An arginine, set right beside a second one on a helix, marks this site on a bacterial ribbon-helix-helix CopG domain-containing protein. Glutamates and hydrophobic side chains make up much of the surrounding surface.

The target sequence is MKKNVYSVMLAEDVVNEIDRLADERGMTRSGFINEVLAEYVSVTTPERLIRDVFKRVEALMPGADDLPVFFGEHDNTLSIKSALEYRYRPTIRYEVELYRSPGGSIGELTVNFRTQSPALLAALTEFFGLWRRMEEIYVSSQPGGEEIEYSLDDNKWTRSLALPRGKQYSAAELGRAITDYIRAFDKLLKRFVTGGSIGAEELENAYLAELNAGRLII

The starting design, a 66-residue minibinder, is DEEDERFVRAFFKRAPKGLPITEAELQRAVDILKRMGDGISQIYMRYARRKGLITEDGEVAESVKN

This is the structural model for those sequences.
Amino acid sequence: MKKNVYSVMLAEDVVNEIDRLADERGMTRSGFINEVLAEYVSVTTPERLIRDVFKRVEALMPGADDLPVFFGEHDNTLSIKSALEYRYRPTIRYEVELYRSPGGSIGELTVNFRTQSPALLAALTEFFGLWRRMEEIYVSSQPGGEEIEYSLDDNKWTRSLALPRGKQYSAAELGRAITDYIRAFDKLLKRFVTGGSIGAEELENAYLAELNAGRLII
Amino acid sequence: DEEDERFVRAFFKRAPKGLPITEAELQRAVDILKRMGDGISQIYMRYARRKGLITEDGEVAESVKN
């Protein structure tokens, strides 16, 4: 959404109260005014949409699982921590960024991992490769499927997010889709890389089960 | 090698979309996958088998040869 400078005359008592409310919410004066006016005229700002999505993820992600949610330094990012049952209990950190001005991609998922275990690094690298190939075959290569962009660095795997073609998503539906994806991804990652690990065929069967349940469609 | 991996990946992007494939292209992909023999090759081979492109024995299906 484009923003411009507009000049208006506002009552001092009103502006003082606006500033107080904005401070309580960690917002600027302009940000708060814009949100209030957008609400009154029934316009959803990109910032509000992102906030609503992340609030839904925060509400859905906790439960029986140990996947605590943290908000990032920027209002368009969300972090989720996952502990592996592996020697020295290494942590996986999922980071979701949603774009304020989305194009073909609405954001990206980053999987951050820190470990010095060569065995775990090899297992993670193999998992990311298998996961990418399954998504390419069963999701992005399907009719109407969108291309998915991937990268893998020493400590970071990144995967673009896009909406399935021909569907519109509310903030609640998008939050659920992101939550379902990360929970399913995390579950299968843990089964693949920990003791009693599964092979590629069992991983694929489990992936297809999650996909058929509607959980890997973002 | 890198060229082989690029060929296989490109082939399996086209086949699900219903784009034209040839027997020669499928045979080349199968030969590469048999040499790789890793988890990624298993995913591609299982997909090809499921779609009737290869037999359960891993050979190009007669329907493709016609």

All structures here are predicted, and each verdict on binding comes from scoring those models, with nothing measured.

The binder meets the target with its first and third helices. Each candidate carries one swap and is compared with the parent, the best design up to that point. Residues numbered up to 66 are the binder's, and all higher numbers belong to the target.

## Tyrosine at position 40

The Ile40Tyr candidate and the starting design are predicted to bind about equally: true or false? False; the candidate is predicted to bind better, and it becomes the parent.

On the binder's third helix, Ile40 rests against the target's Arg133. Tyrosine keeps that contact and also reaches Gly129 and Leu130, plausibly because glycine leaves room for a broad ring. Elsewhere, Lys13 settles against Glu136, Pro16 against Ile137 and Arg46 against Glu204, while Tyr44 loses its hydrogen bond to Arg133. The benefit may therefore extend beyond the ring itself.

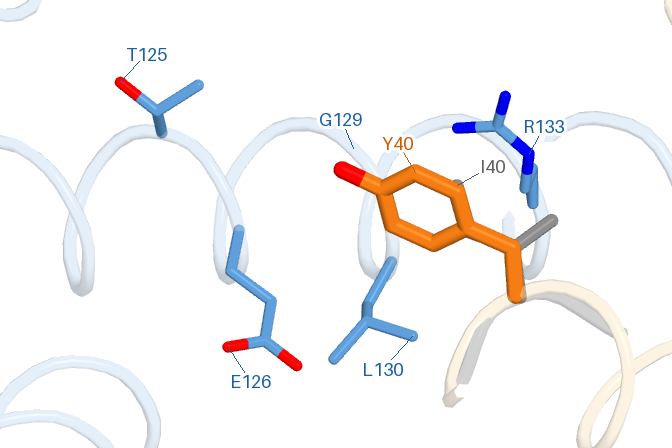
Ile40Tyr near Gly129, Leu130 and Arg133, with the old side chain gray, the new one orange and target residues blue. Dashes in these pictures mark polar contacts in a single prediction; some don't hold up in repeat predictions, and the text doesn't count them.

## Histidine at position 46

Is the Arg46His version expected to bind better than the parent? No, it is predicted to be a poorer binder and is set aside.

Arg46, also on the third helix, lies against the target's Glu201 and Glu204, forms salt bridges with them and hydrogen-bonds to Asn205. Histidine, shorter and mostly uncharged, keeps only packing and a hydrogen bond with Glu204. Lys13 also stops packing against Glu136. The lost charge pairing may matter, but so may the fit of a rigid ring.

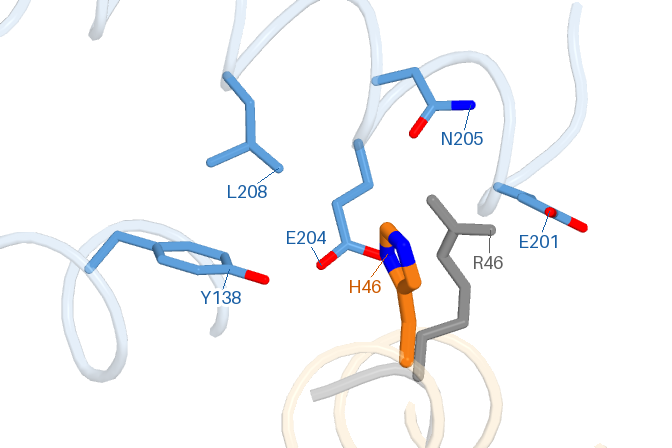
Arg46His beside the target's Glu201, Glu204 and Asn205.

## Glutamine at position 40

Say we put Tyr40Gln into the binder: is the predicted result a gain, a loss or no real change? A loss, so tyrosine stays.

Glutamine touches Gly129, Leu130 and Arg133 just as tyrosine does, and even adds a hydrogen bond to Arg133. However, packing fades between Lys13 and Glu136 and between Pro16 and Ile137. A polar amide is costly to pull out of water and may suit this largely nonpolar spot poorly.

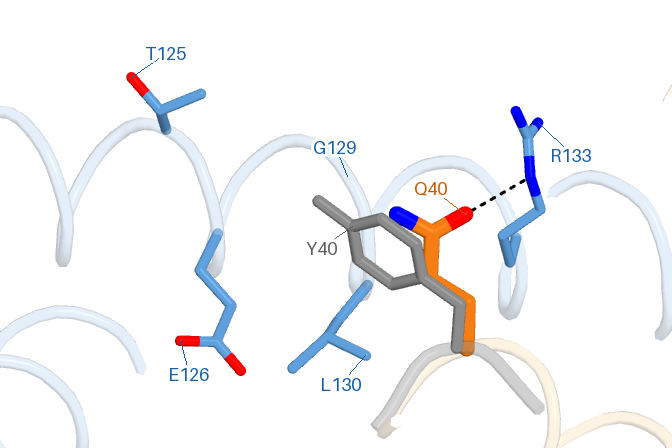
Tyr40Gln with the target's Gly129, Leu130 and Arg133.

## Glutamate at position 9

True or false: Arg9Glu leaves predicted binding about where it is? False; predicted binding improves, and this candidate is the new parent.

In the parent, Arg9 on the first helix forms a salt bridge with the target's Glu136 but sits close to the similarly charged Arg132. Glutamate instead pairs with Arg132 and Arg133. Turning repulsion into attraction is the likely benefit, and it comes despite Pro16 losing contact with Ser141.

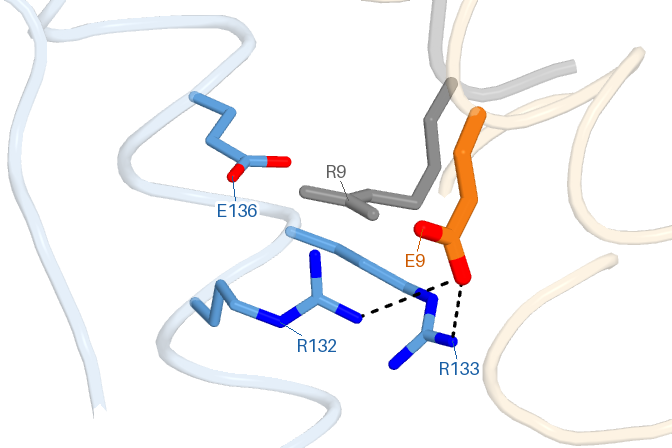
Arg9Glu near the target's Arg132, Arg133 and Glu136.

## Glycine at position 9

Does Glu9Gly make for a better binder in the models? No, it makes a far poorer one, and glutamate is kept.

With no side chain, glycine cannot bridge to Arg132 or Arg133 and makes no lasting contact with the target. The Lys13–Glu136 and Arg46–Glu201 salt bridges disappear too, and Pro16 shifts from Ile137 to Ser141. Losing the charge probably loosens the wider interface, and glycine's flexibility may also weaken the helix.

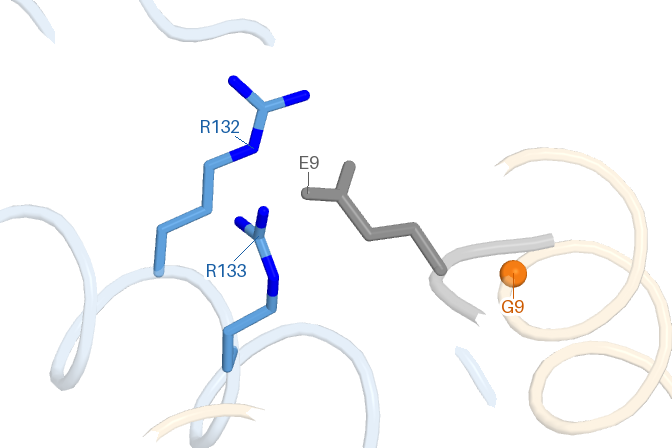
Glu9Gly opposite the target's Arg132 and Arg133.

## Alanine at position 16

Suppose the binder carries Pro16Ala: should we expect a gain, a loss or little change? The prediction is a gain, and this candidate takes over as parent.

Proline and alanine both rest against the target's Ile137. The only new feature is that Glu9 now lies near the like-charged Glu136, so the contacts do not explain the improvement. Alanine may simply sit more comfortably in this part of the first helix, since proline restricts the backbone.

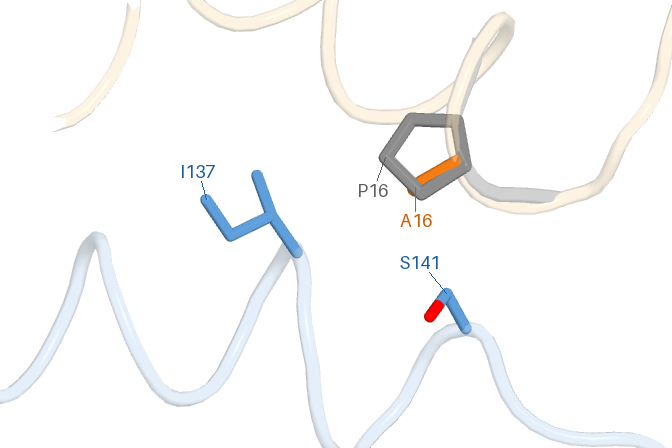
Pro16Ala next to the target's Ile137 and Ser141.

## Tyrosine at position 13

Is it true that the Lys13Tyr candidate and the parent are predicted to bind about equally? It is false; the candidate fares far worse and is dropped.

Lys13, on the first helix, lays its chain against the target's Glu136 and forms a salt bridge with it. Tyrosine offers neither the charge nor the flexibility. The candidate cannot be placed reliably on the target, so its contacts are unknown, though the missing charge pair is a reasonable suspect.

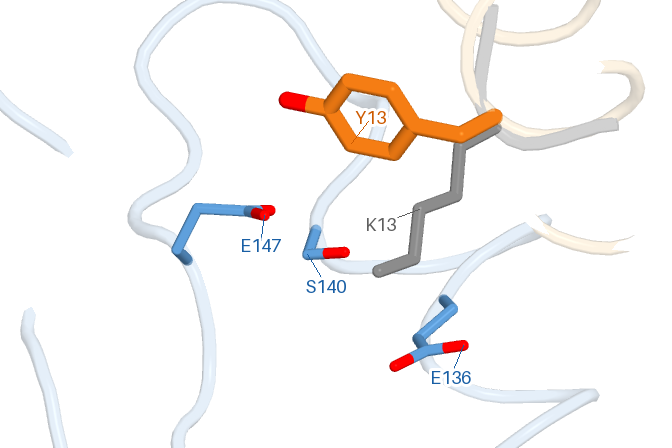
Lys13Tyr laid onto the parent's pose, with the target's Glu136, Ser140 and Glu147.

## Lysine at position 49

Would Arg49Lys be expected to outdo the parent? No, the two are on par in the predictions, and the parent stands.

Position 49 is on the third helix, but neither arginine nor lysine there holds a contact with the target. The swap preserves the positive charge and gives the interface little to notice.

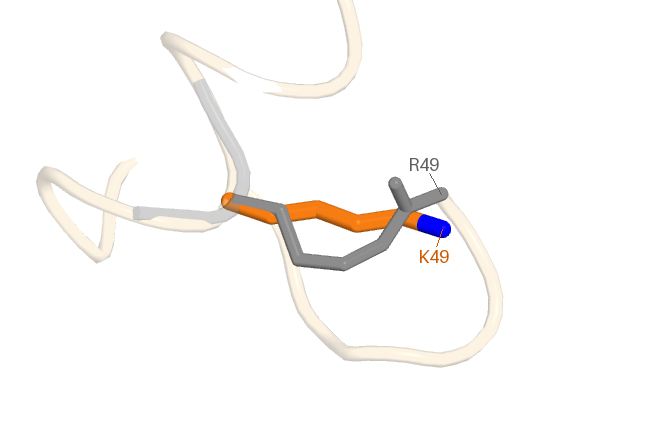
Arg49Lys, with no target residue close enough to be drawn.

## Valine at position 40

If we introduce Tyr40Val, does predicted binding rise, fall or hold? It holds about level, so tyrosine remains.

Valine touches only Arg133, giving up the ring's contacts with Gly129 and Leu130. Those contacts are apparently dispensable in this parent, which cautions against crediting tyrosine's earlier gain to reach alone. The contacts do not explain why valine matches tyrosine when the similar isoleucine does not, although the parent has changed at positions 9 and 16 in between.

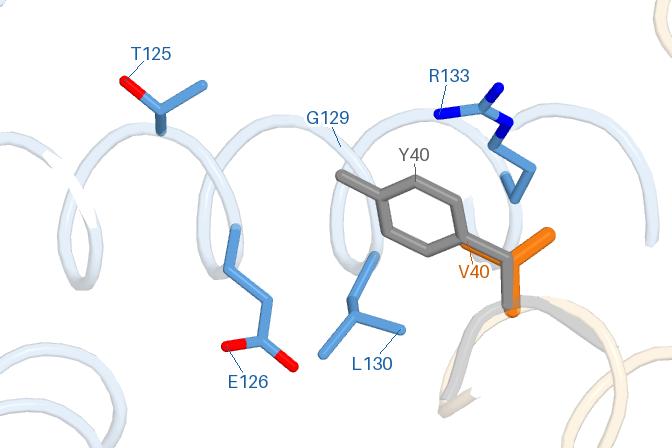
Tyr40Val near the target's Gly129, Leu130 and Arg133.

## Glutamine at position 17

The Lys17Gln candidate matches the parent in predicted binding: true or false? False; it is predicted to bind far worse and goes no further.

Lys17, on the first helix, lies against Ser141 in a target loop. Glutamine only grazes Ser141 and Pro143. Ala16 slides from Ile137 to Ser141, Lys13 stops packing against Glu136, and Arg46 loses its salt bridge to Glu201. Lysine's long, charged side chain may help seat the helix, with effects reaching across the interface.

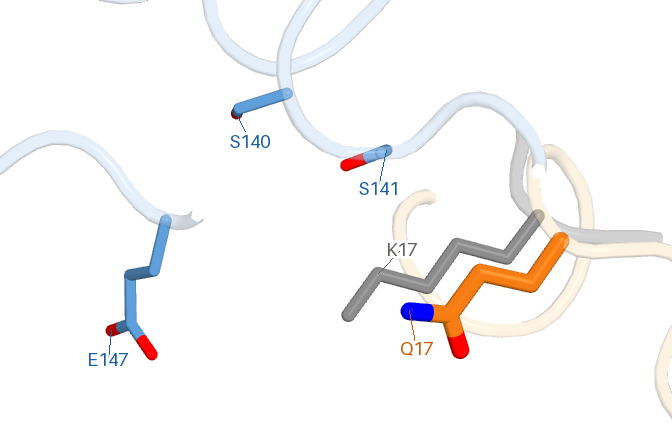
Lys17Gln beside the target's Ser140, Ser141 and Glu147.

## Aspartate at position 9

Is the Glu9Asp version predicted to be the better binder? No, it is about even with the parent, which is retained.

Aspartate is one carbon shorter but still forms salt bridges with Arg132 and Arg133. It no longer sits close to Glu136, and the binder's Glu5 also pairs with Arg133. Negative charge seems to matter more here than exact length.

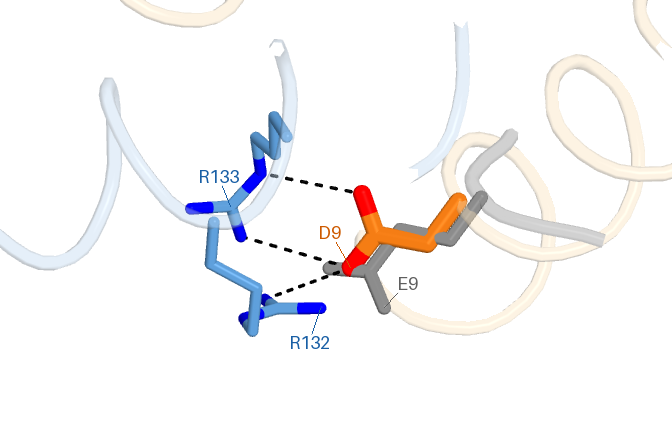
Glu9Asp facing the target's Arg132 and Arg133.

## Tryptophan at position 13

Say we make the swap Lys13Trp: do the models show a gain, a loss or no real change? A large loss, so lysine stays.

Lysine's packing and salt bridge with Glu136 are traded for a bulky, neutral ring system. As with tyrosine, no trustworthy placement on the target emerges. Both results suggest a need for a slender, positive side chain, though they cannot separate lost charge from added bulk.

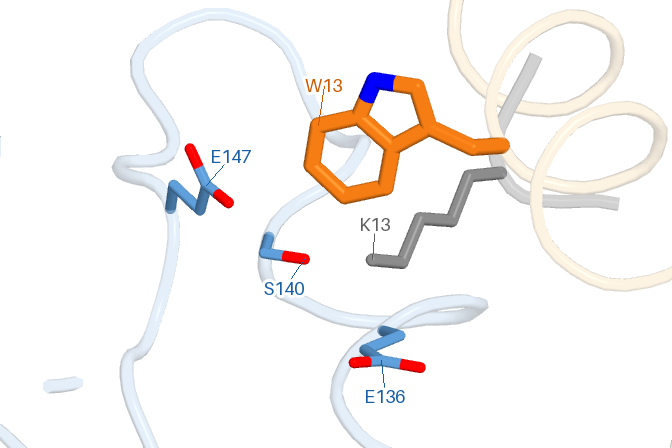
Lys13Trp laid onto the parent's pose, with the target's Glu136, Ser140 and Glu147.

## Methionine at position 12

True or false: Phe12Met and the parent are expected to bind about equally? False; the candidate is predicted to bind worse, and phenylalanine is kept.

Either side chain only brushes the target's Ile137 from the first helix, so the contacts leave the loss unexplained. The ring might support the binder's own fold better than flexible methionine does.

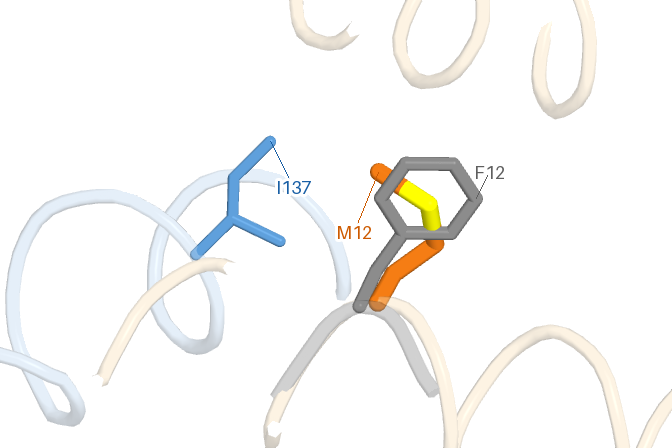
Phe12Met near the target's Ile137.

## Isoleucine at position 39

Does Gly39Ile give a better predicted binder than the parent? No, it gives a much poorer one, which is discarded.

Gly39, on the third helix, lightly touches the target's Leu130 and Ala200. With isoleucine the binder adopts a different pose, in which the new side chain just skims Leu84, Glu85 and Thr194. The original arrangement probably has no room for a branched side chain here.

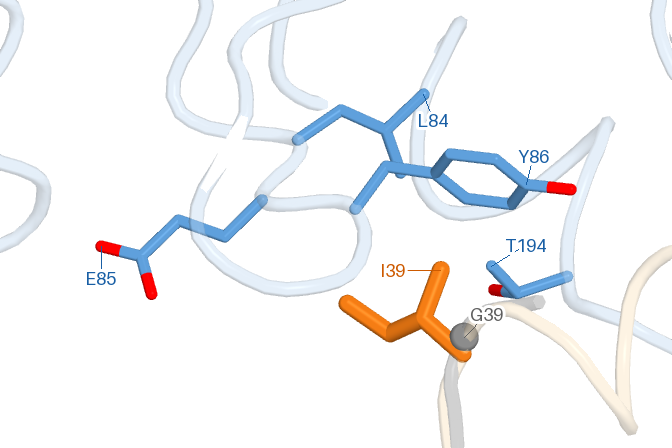
Gly39Ile, with the parent laid onto the new pose, near the target's Leu84, Glu85, Tyr86 and Thr194.

## Serine at position 46

With Arg46Ser in the binder, is the forecast a gain, a loss or no real change? No real change, and the parent keeps its place.

Serine gives up arginine's packing and salt bridges with Glu201 and Glu204 and its hydrogen bond to Asn205, leaving only a hydrogen bond to Glu204. Exposed salt bridges often contribute little because water competes for the charges. Histidine's earlier loss may thus owe more to its shape, or to the different parent, than to missing charge.

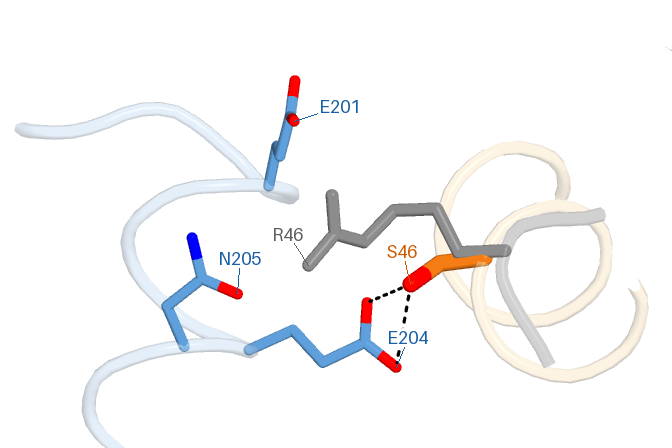
Arg46Ser beside the target's Glu201, Glu204 and Asn205.

## Glutamine at position 9

Is it true that Glu9Gln leaves predicted binding about unchanged? It is false; the candidate is predicted to bind far worse and is not carried forward.

Glutamine has nearly the shape of glutamate but no charge. The salt bridges with Arg132 and Arg133 vanish, leaving a faint touch on Arg133. Even relief from the like charge of Glu136 does not compensate. Together with aspartate and glycine, this points to negative charge as the key property.

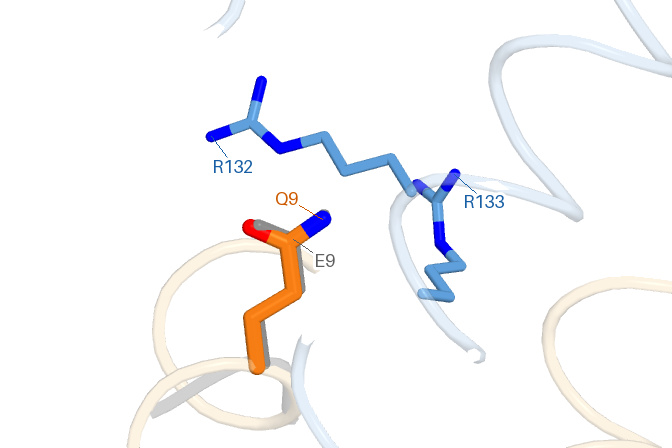
Glu9Gln opposite the target's Arg132 and Arg133.

## What this target wants

The best design overall combines Arg9Glu, Pro16Ala and Ile40Tyr. It is predicted to bind far better than the starting design, and its interface is modelled with confidence.

Its sequence is DEEDERFVEAFFKRAAKGLPITEAELQRAVDILKRMGDGYSQIYMRYARRKGLITEDGEVAESVKN

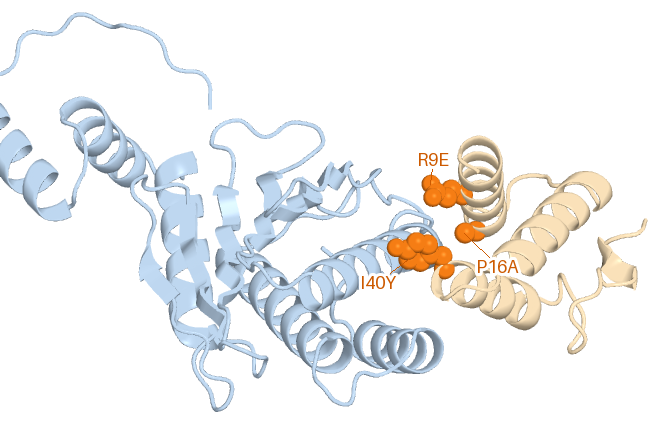
The whole final complex, with the target pale blue, the binder pale orange and the side chains that differ from the start as orange spheres.

On the binder's first helix, the predictions favor glutamate or aspartate at position 9, facing the target's Arg132 and Arg133. They also favor Lys13 against Glu136, alanine over proline at 16 against Ile137, Lys17 against Ser141, and phenylalanine over methionine at 12.

On the third helix, they favor glycine at 39 and tyrosine or valine at 40, against Arg133. Position 46 accepts arginine or serine near Glu204, and 49 accepts arginine or lysine. The remaining contacts go untested by any swap: Ile43 against Leu130, Met134 and Glu204, Tyr44 against Arg133, Tyr47 against Ile137 and Tyr138, and Arg50 bonding with Tyr138 and Glu204.

The predictions weigh most heavily against a neutral residue at 9, an aromatic ring at 13, glutamine at 17 and bulk at 39. They also disfavor arginine at 9, glutamine at 40 and histidine at 46.